The target is a TipAS antibiotic-recognition domain-containing protein.

Target sequence: MNFEKEVKERWGNTEAYAEFNEKTKDYSKERFADINAGLEYIFRDFAELMQSGAEPISAEAQALVKKLQEYITENYYTCTDEILKGLGQMYVADDRLKDNIDKYADGTAEFVSKAIRIYCE

Starting nanobody, numbered sequentially along the chain: ELQLVESGGGLVQAGGSLTVSCAASGRTDANYVMGWSRQAPGKERELVAVITSRGITYYADTVKGRFTISRDNAKNTLYLQMNSLKPEDTAMYYCAAINMIINVPAYWGQGTQVTVSG

The predicted pose of the binder on its target:
């Protein structure tokens, strides 16, 4: 489809990349492993919440989206609502990324994508 | 866990060519795309090239038309073929695994030095 356009739009934003480089310039490999693990744990939390029967609009799901946004902002780069909305769209647009996110539970990627869309409205 | 080891750097004359390699071992999840970054002395790291799991490539404007990123899936190895090298291409070149969930590198190797003289 238009994956070339998506790649250019994602990788052409030098402000977020520059901020990431500056914020992380002194991070150790161990620090990166820790923050990357925390990011994966948040997606596991989304899956568990979905399996408990919560809807994407629920207070619990919306709190997890806020937690995700704050986590990215604290550890990587300032994750604006606009950036977050774009990330959520990509989670369901790339089948291999969607399948990897769904490793915790079928439907997790779509649950997260919907929760983000609601959060960013 | 993903491990990345770069090789193939060296000294090359301006106008010359060089190919650097990145051997990847461990798991490569669909969350990650592979790419090359570089850092010249006193400058910020620059994302040079990316290749997605679907084979779509992106290049920084500074190298477009001169550099080619490719992947050999049988060897689990990433390549950056650099042609028409210029002194300003002198840098430490890092292989990177870019986390698509957040669009930034999550892992990189120790780097391989490319020095372009003349």
């Amino acid at each position: 489809m238009n994956f070339e356009k998506e790649v250019k739009e994602r990788w052409g934003n030098t402000e977020a990349y520059a901020e990431f480089n500056e914020k992380t310039k002194d991070y150790s490999k161990e620090r990166f492993a820790d923050i990357n693990a925390g990011l994966e744990y948040i997606f596991r939390d989304f899956a568990e919440l979905m399996q408990s029967g919560a809807e994407p609009i629920s207070a619990e799901a919306q709190a997890l989206v806020k937690k995700l946004q704050e986590y990215i902002t604290e550890n990587y780069y300032t994750c604006t609502d606009e950036i977050l909305k774009g990330l959520g769209q990509m989670y369901v647009a790339d089948d291999r990324l969607k399948d990897n996110i769904d490793k915790y539970a079928d439907g997790t990627a779509e649950f997260v994508s919907k929760a983000i869309r609601i959060y960013c409205e | 866990e993903l491990q990345l080891v770069e090789s193939g750097g060296g000294l090359v004359q301006a106008g010359g060519s060089l190919t650097v390699s990145c051997a990847a071992s461990g798991r490569t999840d669909a969350n990650y795309v592979m790419g090359w970054s570089r850092q010249a002395p006193g400058k910020e790291r620059e994302l040079v090239a990316v290749i997605t799991s679907r084979g779509i490539t992106y290049y920084a404007d500074t190298v477009k038309g001169r550099f080619t990123i490719s992947r050999d899936n049988a060897k689990n190895t990433l390549y950056l073929q650099m042609n028409s090298l210029k002194p300003e291409d002198t840098a430490m070149y890092y292989c990177a695994a870019i986390n698509m969930i957040i669009n930034v590198p999550a892992y990189w190797g120790q780097g391989t030095q490319v020095t372009v003289s003349g």

Every structure and binding outcome here comes from computation, not measurement.

Trial 1 makes the replacements Y32F, V50I, S53Y and P105T. Following these, predicted binding is reduced. In the starting binder, S53 in CDR2 hydrogen-bonds to target R96, and P105 in CDR3 rests against target Y17 and F20, while binder Y32 and V50 make little or no contact. The variant cannot be placed reliably. Crowding at 53 or losing the proline ring could be responsible, but the effects cannot be separated. The starting design remains the incumbent.

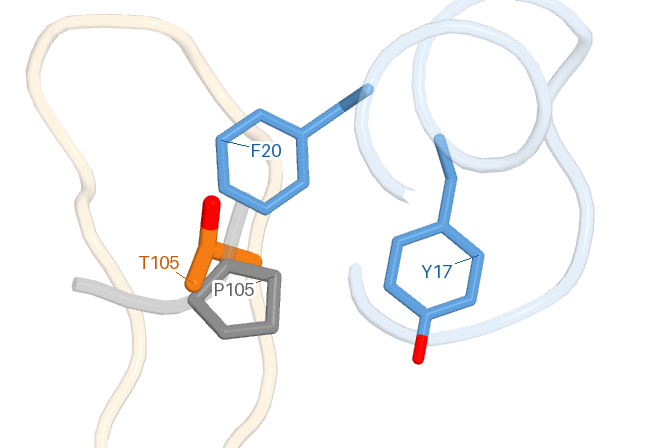
P105T is shown with the old side chain in gray, the new one in orange, and target Y17 and F20 in blue. Throughout, dashed lines are the polar contacts of just the one model drawn; the description keeps to bonds found in a majority of the models.

Trial 2 combines A30L, Y58Q, M100Q and P105Y, which our computational screen predicts to weaken binding. In the incumbent, those four positions meet target R96, W11, D94 and the Y17/F20 pair, respectively. With so much of the interface altered and no dependable model of the new complex, no single replacement can take the blame.

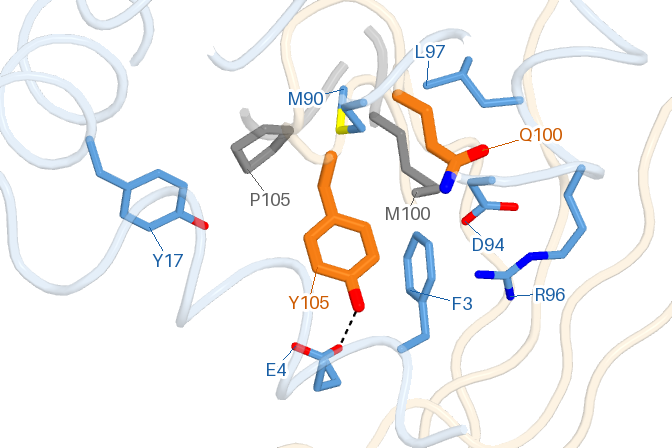
M100Q and P105Y are shown with target residues including Y17, D94 and R96.

Trial 3 concerns I101Y alone, and modelled binding suffers. Binder I101 nestles among target L39, F43 and Y91 and makes a backbone hydrogen bond with Y91. A larger, more polar tyrosine may be hard to accommodate with the rest of the loop unchanged, though the variant's placement is too uncertain to confirm this.

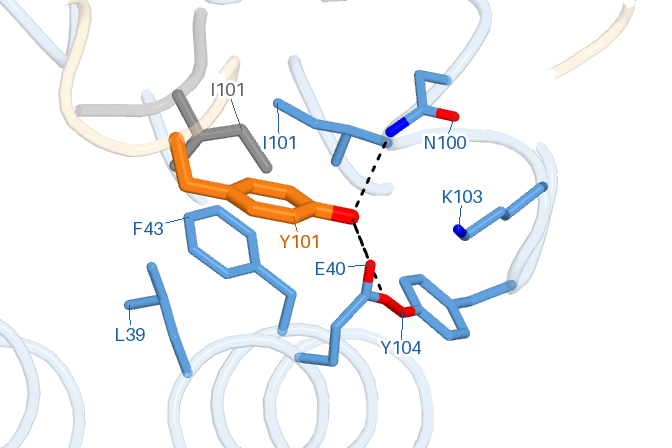
I101Y is shown with target residues including L39, E40 and F43.

Trial 4 joins I101Y to D29S, A30M and I56W. Following these replacements, predicted binding is essentially unaltered. Here binder Y101 settles against target L39, F43, L97 and I101 and hydrogen-bonds to target N100. D29S removes a negative charge near target E40, binder M30 reaches target N36, and binder W56 keeps the contacts with target F3 and E4. Tyrosine can therefore fit at 101, and its effect seems to depend on the surrounding sequence. The incumbent stays.

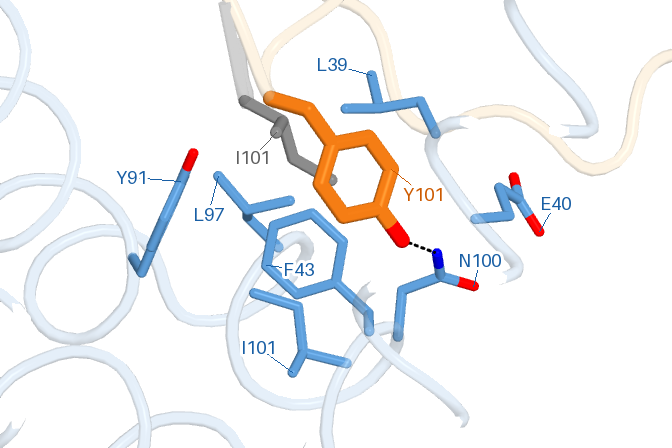
I101Y appears among target L39, E40, F43, Y91, L97, N100 and I101.

Trial 5 makes V104T, and the screen predicts weaker binding. Binder V104 lies against the aromatic rings of target F20 and Y77. Threonine has nearly the same shape but trades a methyl for a hydroxyl. No trustworthy arrangement emerges for the variant, but so small a change suggests that this patch prefers a nonpolar partner.

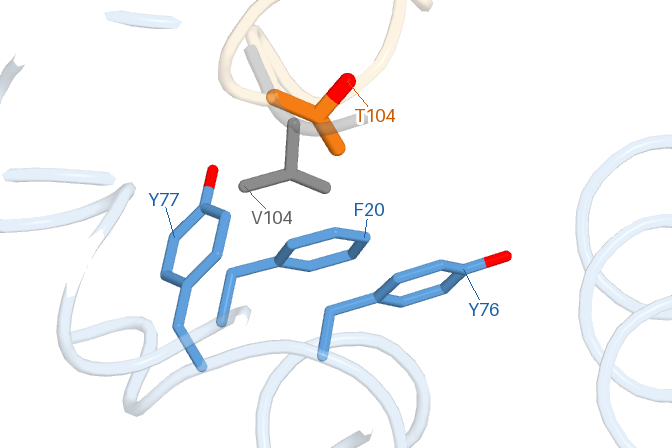
V104T is shown beside target F20, Y76 and Y77.

In trial 6, with Y58F, computed binding is about the same. Binder Y58 leans on target W11, whereas the phenylalanine meets target K8. Elsewhere, binder V33 loses its contact with target W11 and binder I101 gains one with the target's own I101. The hydroxyl appears dispensable in this setting, but the replacement is not kept.

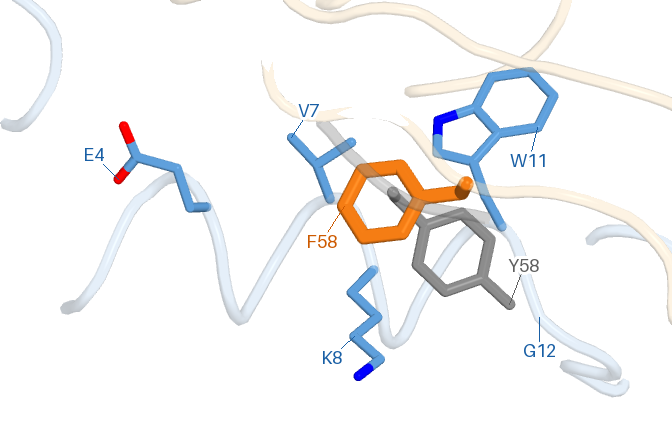
Y58F is shown with target residues including V7, K8 and W11.

Trial 7 brings together Y58F, N99L, P105E and Y107V, after which predicted binding is reduced. Binder N99 and Y107 only graze the target in the incumbent, and Y58F was neutral alone. That casts suspicion on P105E, which puts a charge where proline met target Y17 and F20. This is only an inference, since the variant has no reliable binding geometry.

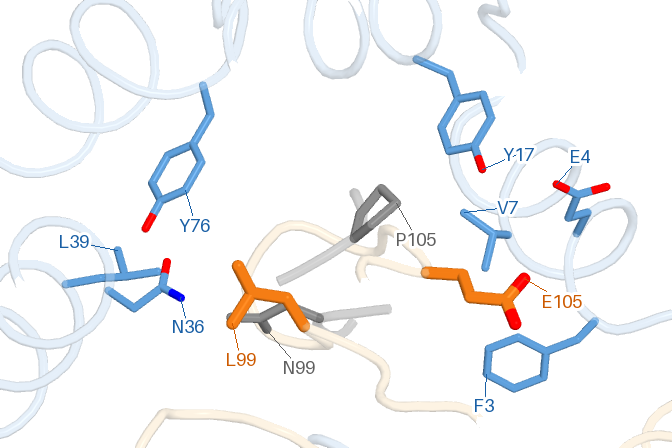
P105E and N99L are shown with target residues including Y17, N36 and L39.

Trial 8 makes A106T, which the screen predicts to strengthen binding. The CDR3 alanine only brushes target F32 and N36. Threonine sits firmly against N36 and forms a backbone hydrogen bond with it, so the extra bulk plausibly fills an underused space. Binder Y58 also gains a hydrogen bond to the backbone of target W11, while binder N31 loses contact with target L97. This variant becomes the incumbent.

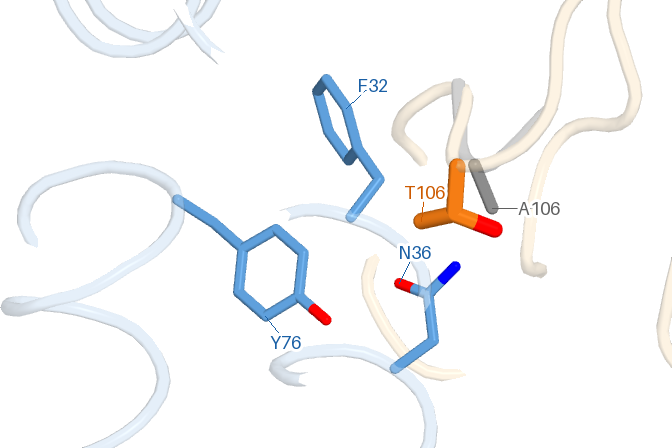
A106T is shown beside target F32, N36 and Y76.

As for V50M in trial 9, modelled binding suffers badly. Binder V50 now rests on target W11. The longer methionine reaches target V7 as well, but the nanobody shifts: its Y58 lets go of target W11, and its framework R45 loses a backbone hydrogen bond with target N21. The added local contact seems to come at the expense of the wider fit.

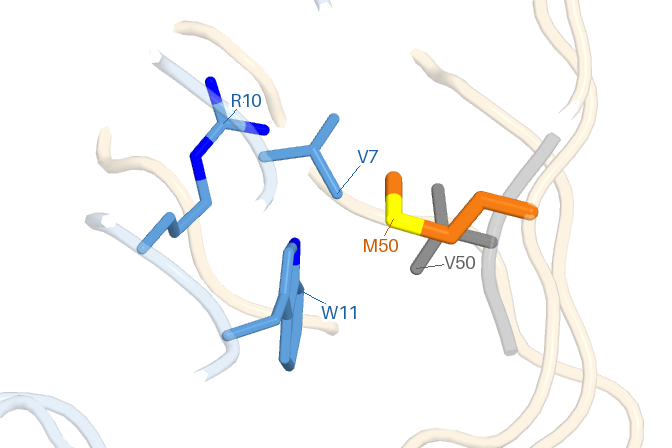
V50M is shown with target V7, R10 and W11.

Trial 10 makes R54N, T57S, Y58D and I102L. Following these, predicted binding is greatly reduced. Binder positions 54 and 57 have little contact before or after, and L102 preserves the isoleucine's contacts with target L39, I72, Y76 and Y77. The clearest local change is at 58, where aspartate gives up target W11 for K8. Binder R45 also loses its hydrogen bonds with target N21 and T24. Y58D is a reasonable suspect, though it is not tested alone.

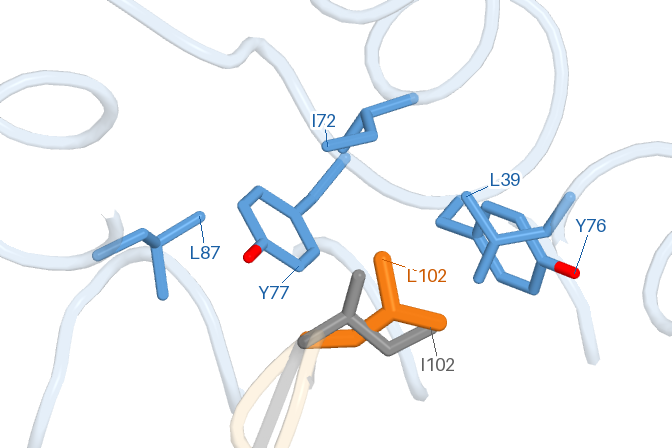
I102L appears among target L39, I72, Y76, Y77 and L87.

Trial 11 combines A30L, S53G, R54Q and Y107H, predicted in the screen to leave binding roughly unchanged. All four positions touch the target lightly at most, in both incumbent and variant, which probably explains the tolerance. The hydrogen bond from binder Y58 to target W11 disappears without evident net cost. None of the replacements is carried forward.

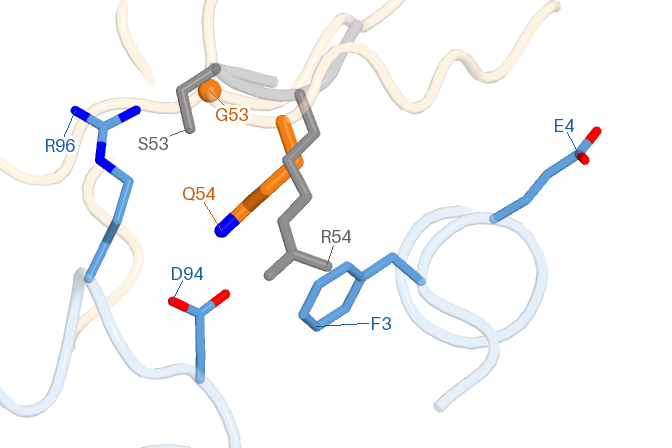
R54Q and S53G are shown with target F3, E4, D94 and R96.

With I56R in trial 13's company still unconsidered, trial 12 makes S53Q, N99F, I102M and V104A.Computed binding suffers severely. The incumbent's I102 and V104 together cover target L39, I72, Y76, Y17, F20 and Y77, while its S53 and N99 are peripheral. Replacing both branched side chains, one with flexible methionine and one with small alanine, may undo that hydrophobic fit, although no convincing complex is available to check this.

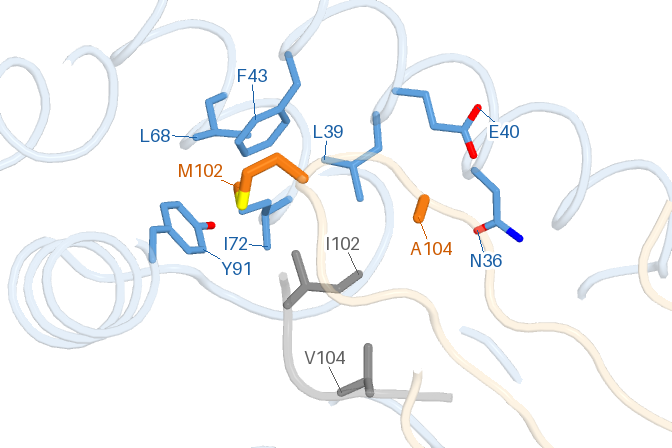
I102M and V104A are laid onto the incumbent's pose, with target residues including L39, F43 and I72.

Following I56R in trial 13, predicted binding is sharply reduced. Binder I56 lies against target E4, so an arginine might seem to offer a salt bridge. Instead it only skims target F3 and E4, the nanobody moves, and binder N31, R45 and Y58 lose interactions with target N100, T24 and W11, respectively. Since tryptophan was accommodated in trial 4, nonpolar surface appears to matter more here than complementary charge.

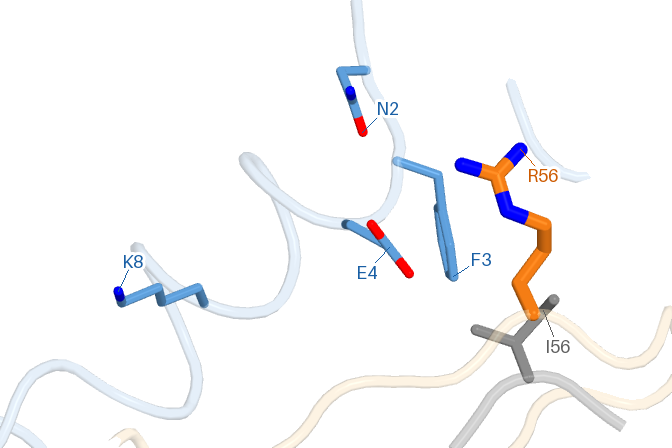
I56R is shown with target N2, F3, E4 and K8.

Trial 14 makes R54E, and the screen predicts little change in binding. Binder R54 has no consistent partner, and glutamate makes only glancing contact with target R96. Binder I102 gains contact with target Y77 as binder I98 loses it with target W11. Tolerance of a charge reversal suggests a largely exposed position. The incumbent stands.

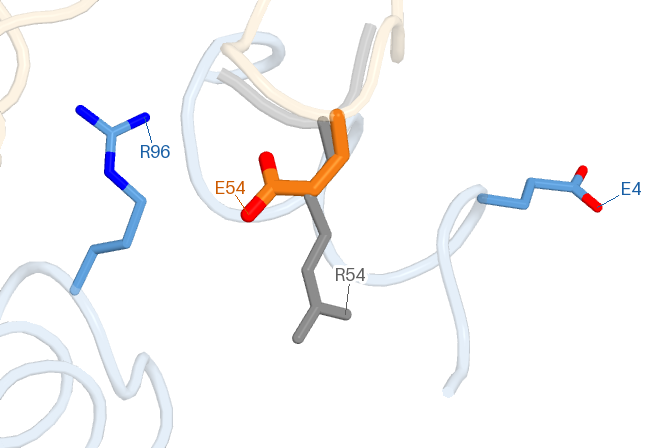
R54E is shown near target E4 and R96.

On the matter of Y58H in trial 15, modelled binding suffers. The binder's tyrosine both contacts target W11 and hydrogen-bonds to its backbone, whereas histidine meets target K8. Phenylalanine made a similar switch harmlessly in the starting design, so contacts alone do not explain the result. A six-membered, more hydrophobic ring may simply suit this surface better.

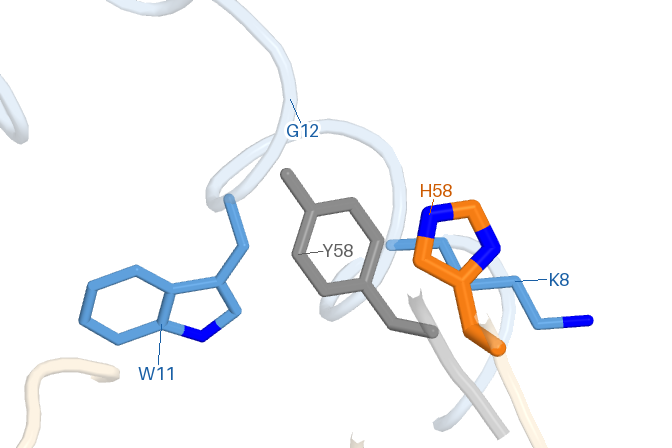
Y58H is shown beside target K8, W11 and G12.

Trial 16 makes Y32F, M100L, I101Y and I102V. Following these, predicted binding is enhanced. Binder Y101 retains the contacts with target F43, Y91, L97 and I101, adds L39 and E40, and hydrogen-bonds to target E40 and N100. Its ring thus serves the hydrophobic pocket while its hydroxyl finds polar partners. Binder V102 leaves target L39 and rests against I72, Y76 and Y77. Binder L100 engages target R10 and L97, and binder F32 grazes target N36, which gains hydrogen bonds from binder N99 and T106.

Because I101Y alone was unfavorable in the starting design, a smaller neighbor at 102 may help make room. However, tyrosine also fit beside isoleucine in trial 4, and no replacement can be credited separately. All four enter the new incumbent.

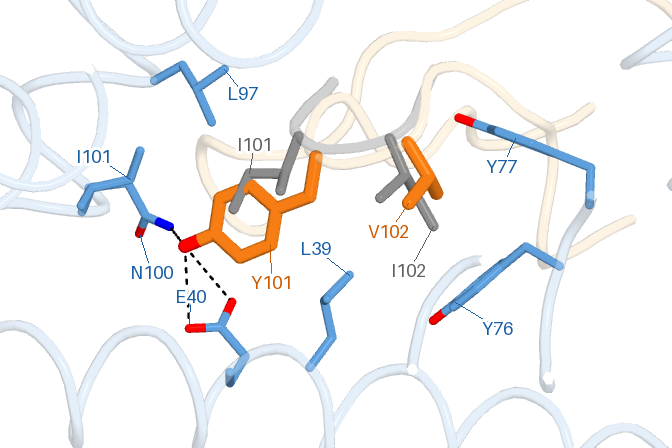
I101Y and I102V are shown with target residues including L39, E40, Y76, Y77 and N100.

Trial 17 combines N99Y, Y101T, N103W and P105F, which the screen predicts to weaken binding greatly. Threonine at binder 101 loses the hydrogen bonds to target E40 and N100 and the contacts with target L97 and I101. Binder W103 touches a broad patch but forfeits asparagine's hydrogen bond to target R10, and binder F105 meets target W11 instead of Y17. Although binder Y99 picks up target L39 and E40, the whole nanobody shifts. Three added rings may push it out of register just as the pocket loses its large occupant.

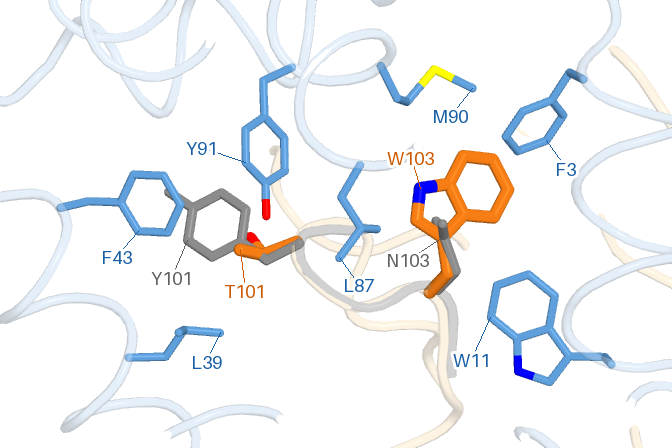
Y101T and N103W are shown with target residues including F3, W11, F43 and Y91.

With T28L in trial 18, computed binding improves. Neither threonine nor leucine at this CDR1 position makes lasting contact with the target, so the contacts do not explain the gain. The variant becomes the incumbent.

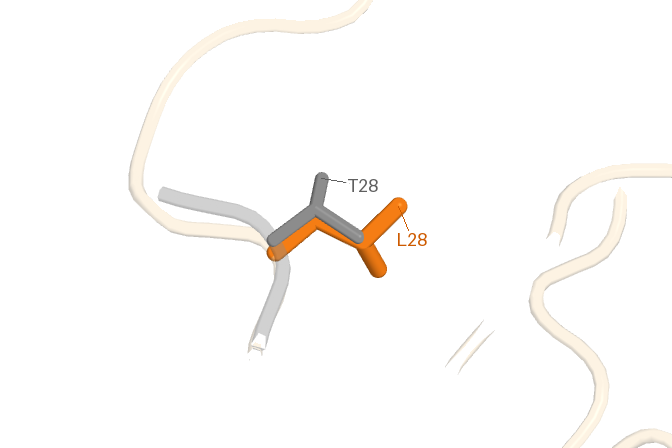
T28L is shown with no target residue near enough to draw.

The best design overall carries T28L, Y32F, M100L, I101Y, I102V and A106T. It has a confidently modelled interface and is predicted to bind far better than the start.

Final sequence: ELQLVESGGGLVQAGGSLTVSCAASGRLDANFVMGWSRQAPGKERELVAVITSRGITYYADTVKGRFTISRDNAKNTLYLQMNSLKPEDTAMYYCAAINLYVNVPTYWGQGTQVTVSG

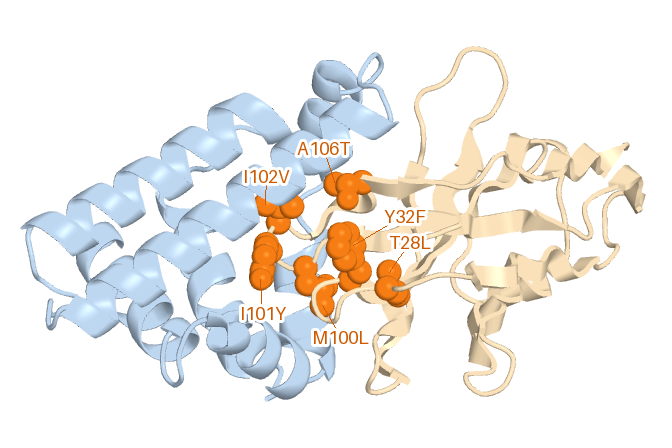
The final complex shows the target in pale blue, the binder in pale orange, and side chains that differ from the start as orange spheres.

Against this target, the predictions favor an interface carried by CDR3. Binder Y101, accompanied by L100 and V102, fills the pocket around target L39, F43, Y91 and L97 while bonding to E40 and N100. Compact nonpolar residues at binder 102, 104 and 105 suit the aromatic surface of target Y17, F20, Y76 and Y77. Modest polar side chains complete the loop, with binder N99 and T106 addressing target N36 and binder N103 addressing target R10. In CDR2, the predictions favor valine at 50 and tyrosine or phenylalanine at 58, near target W11, and a hydrophobic residue at 56. Binder 54 is permissive, and leucine is preferred at 28 for reasons unseen. The changes they advise against in the binder are a long side chain at 50, arginine at 56, a smaller polar residue at 58, a hydroxyl at 104 and several bulky additions to CDR3 at once. Proline at 105 is probably worth keeping too, although it was only ever replaced alongside other residues.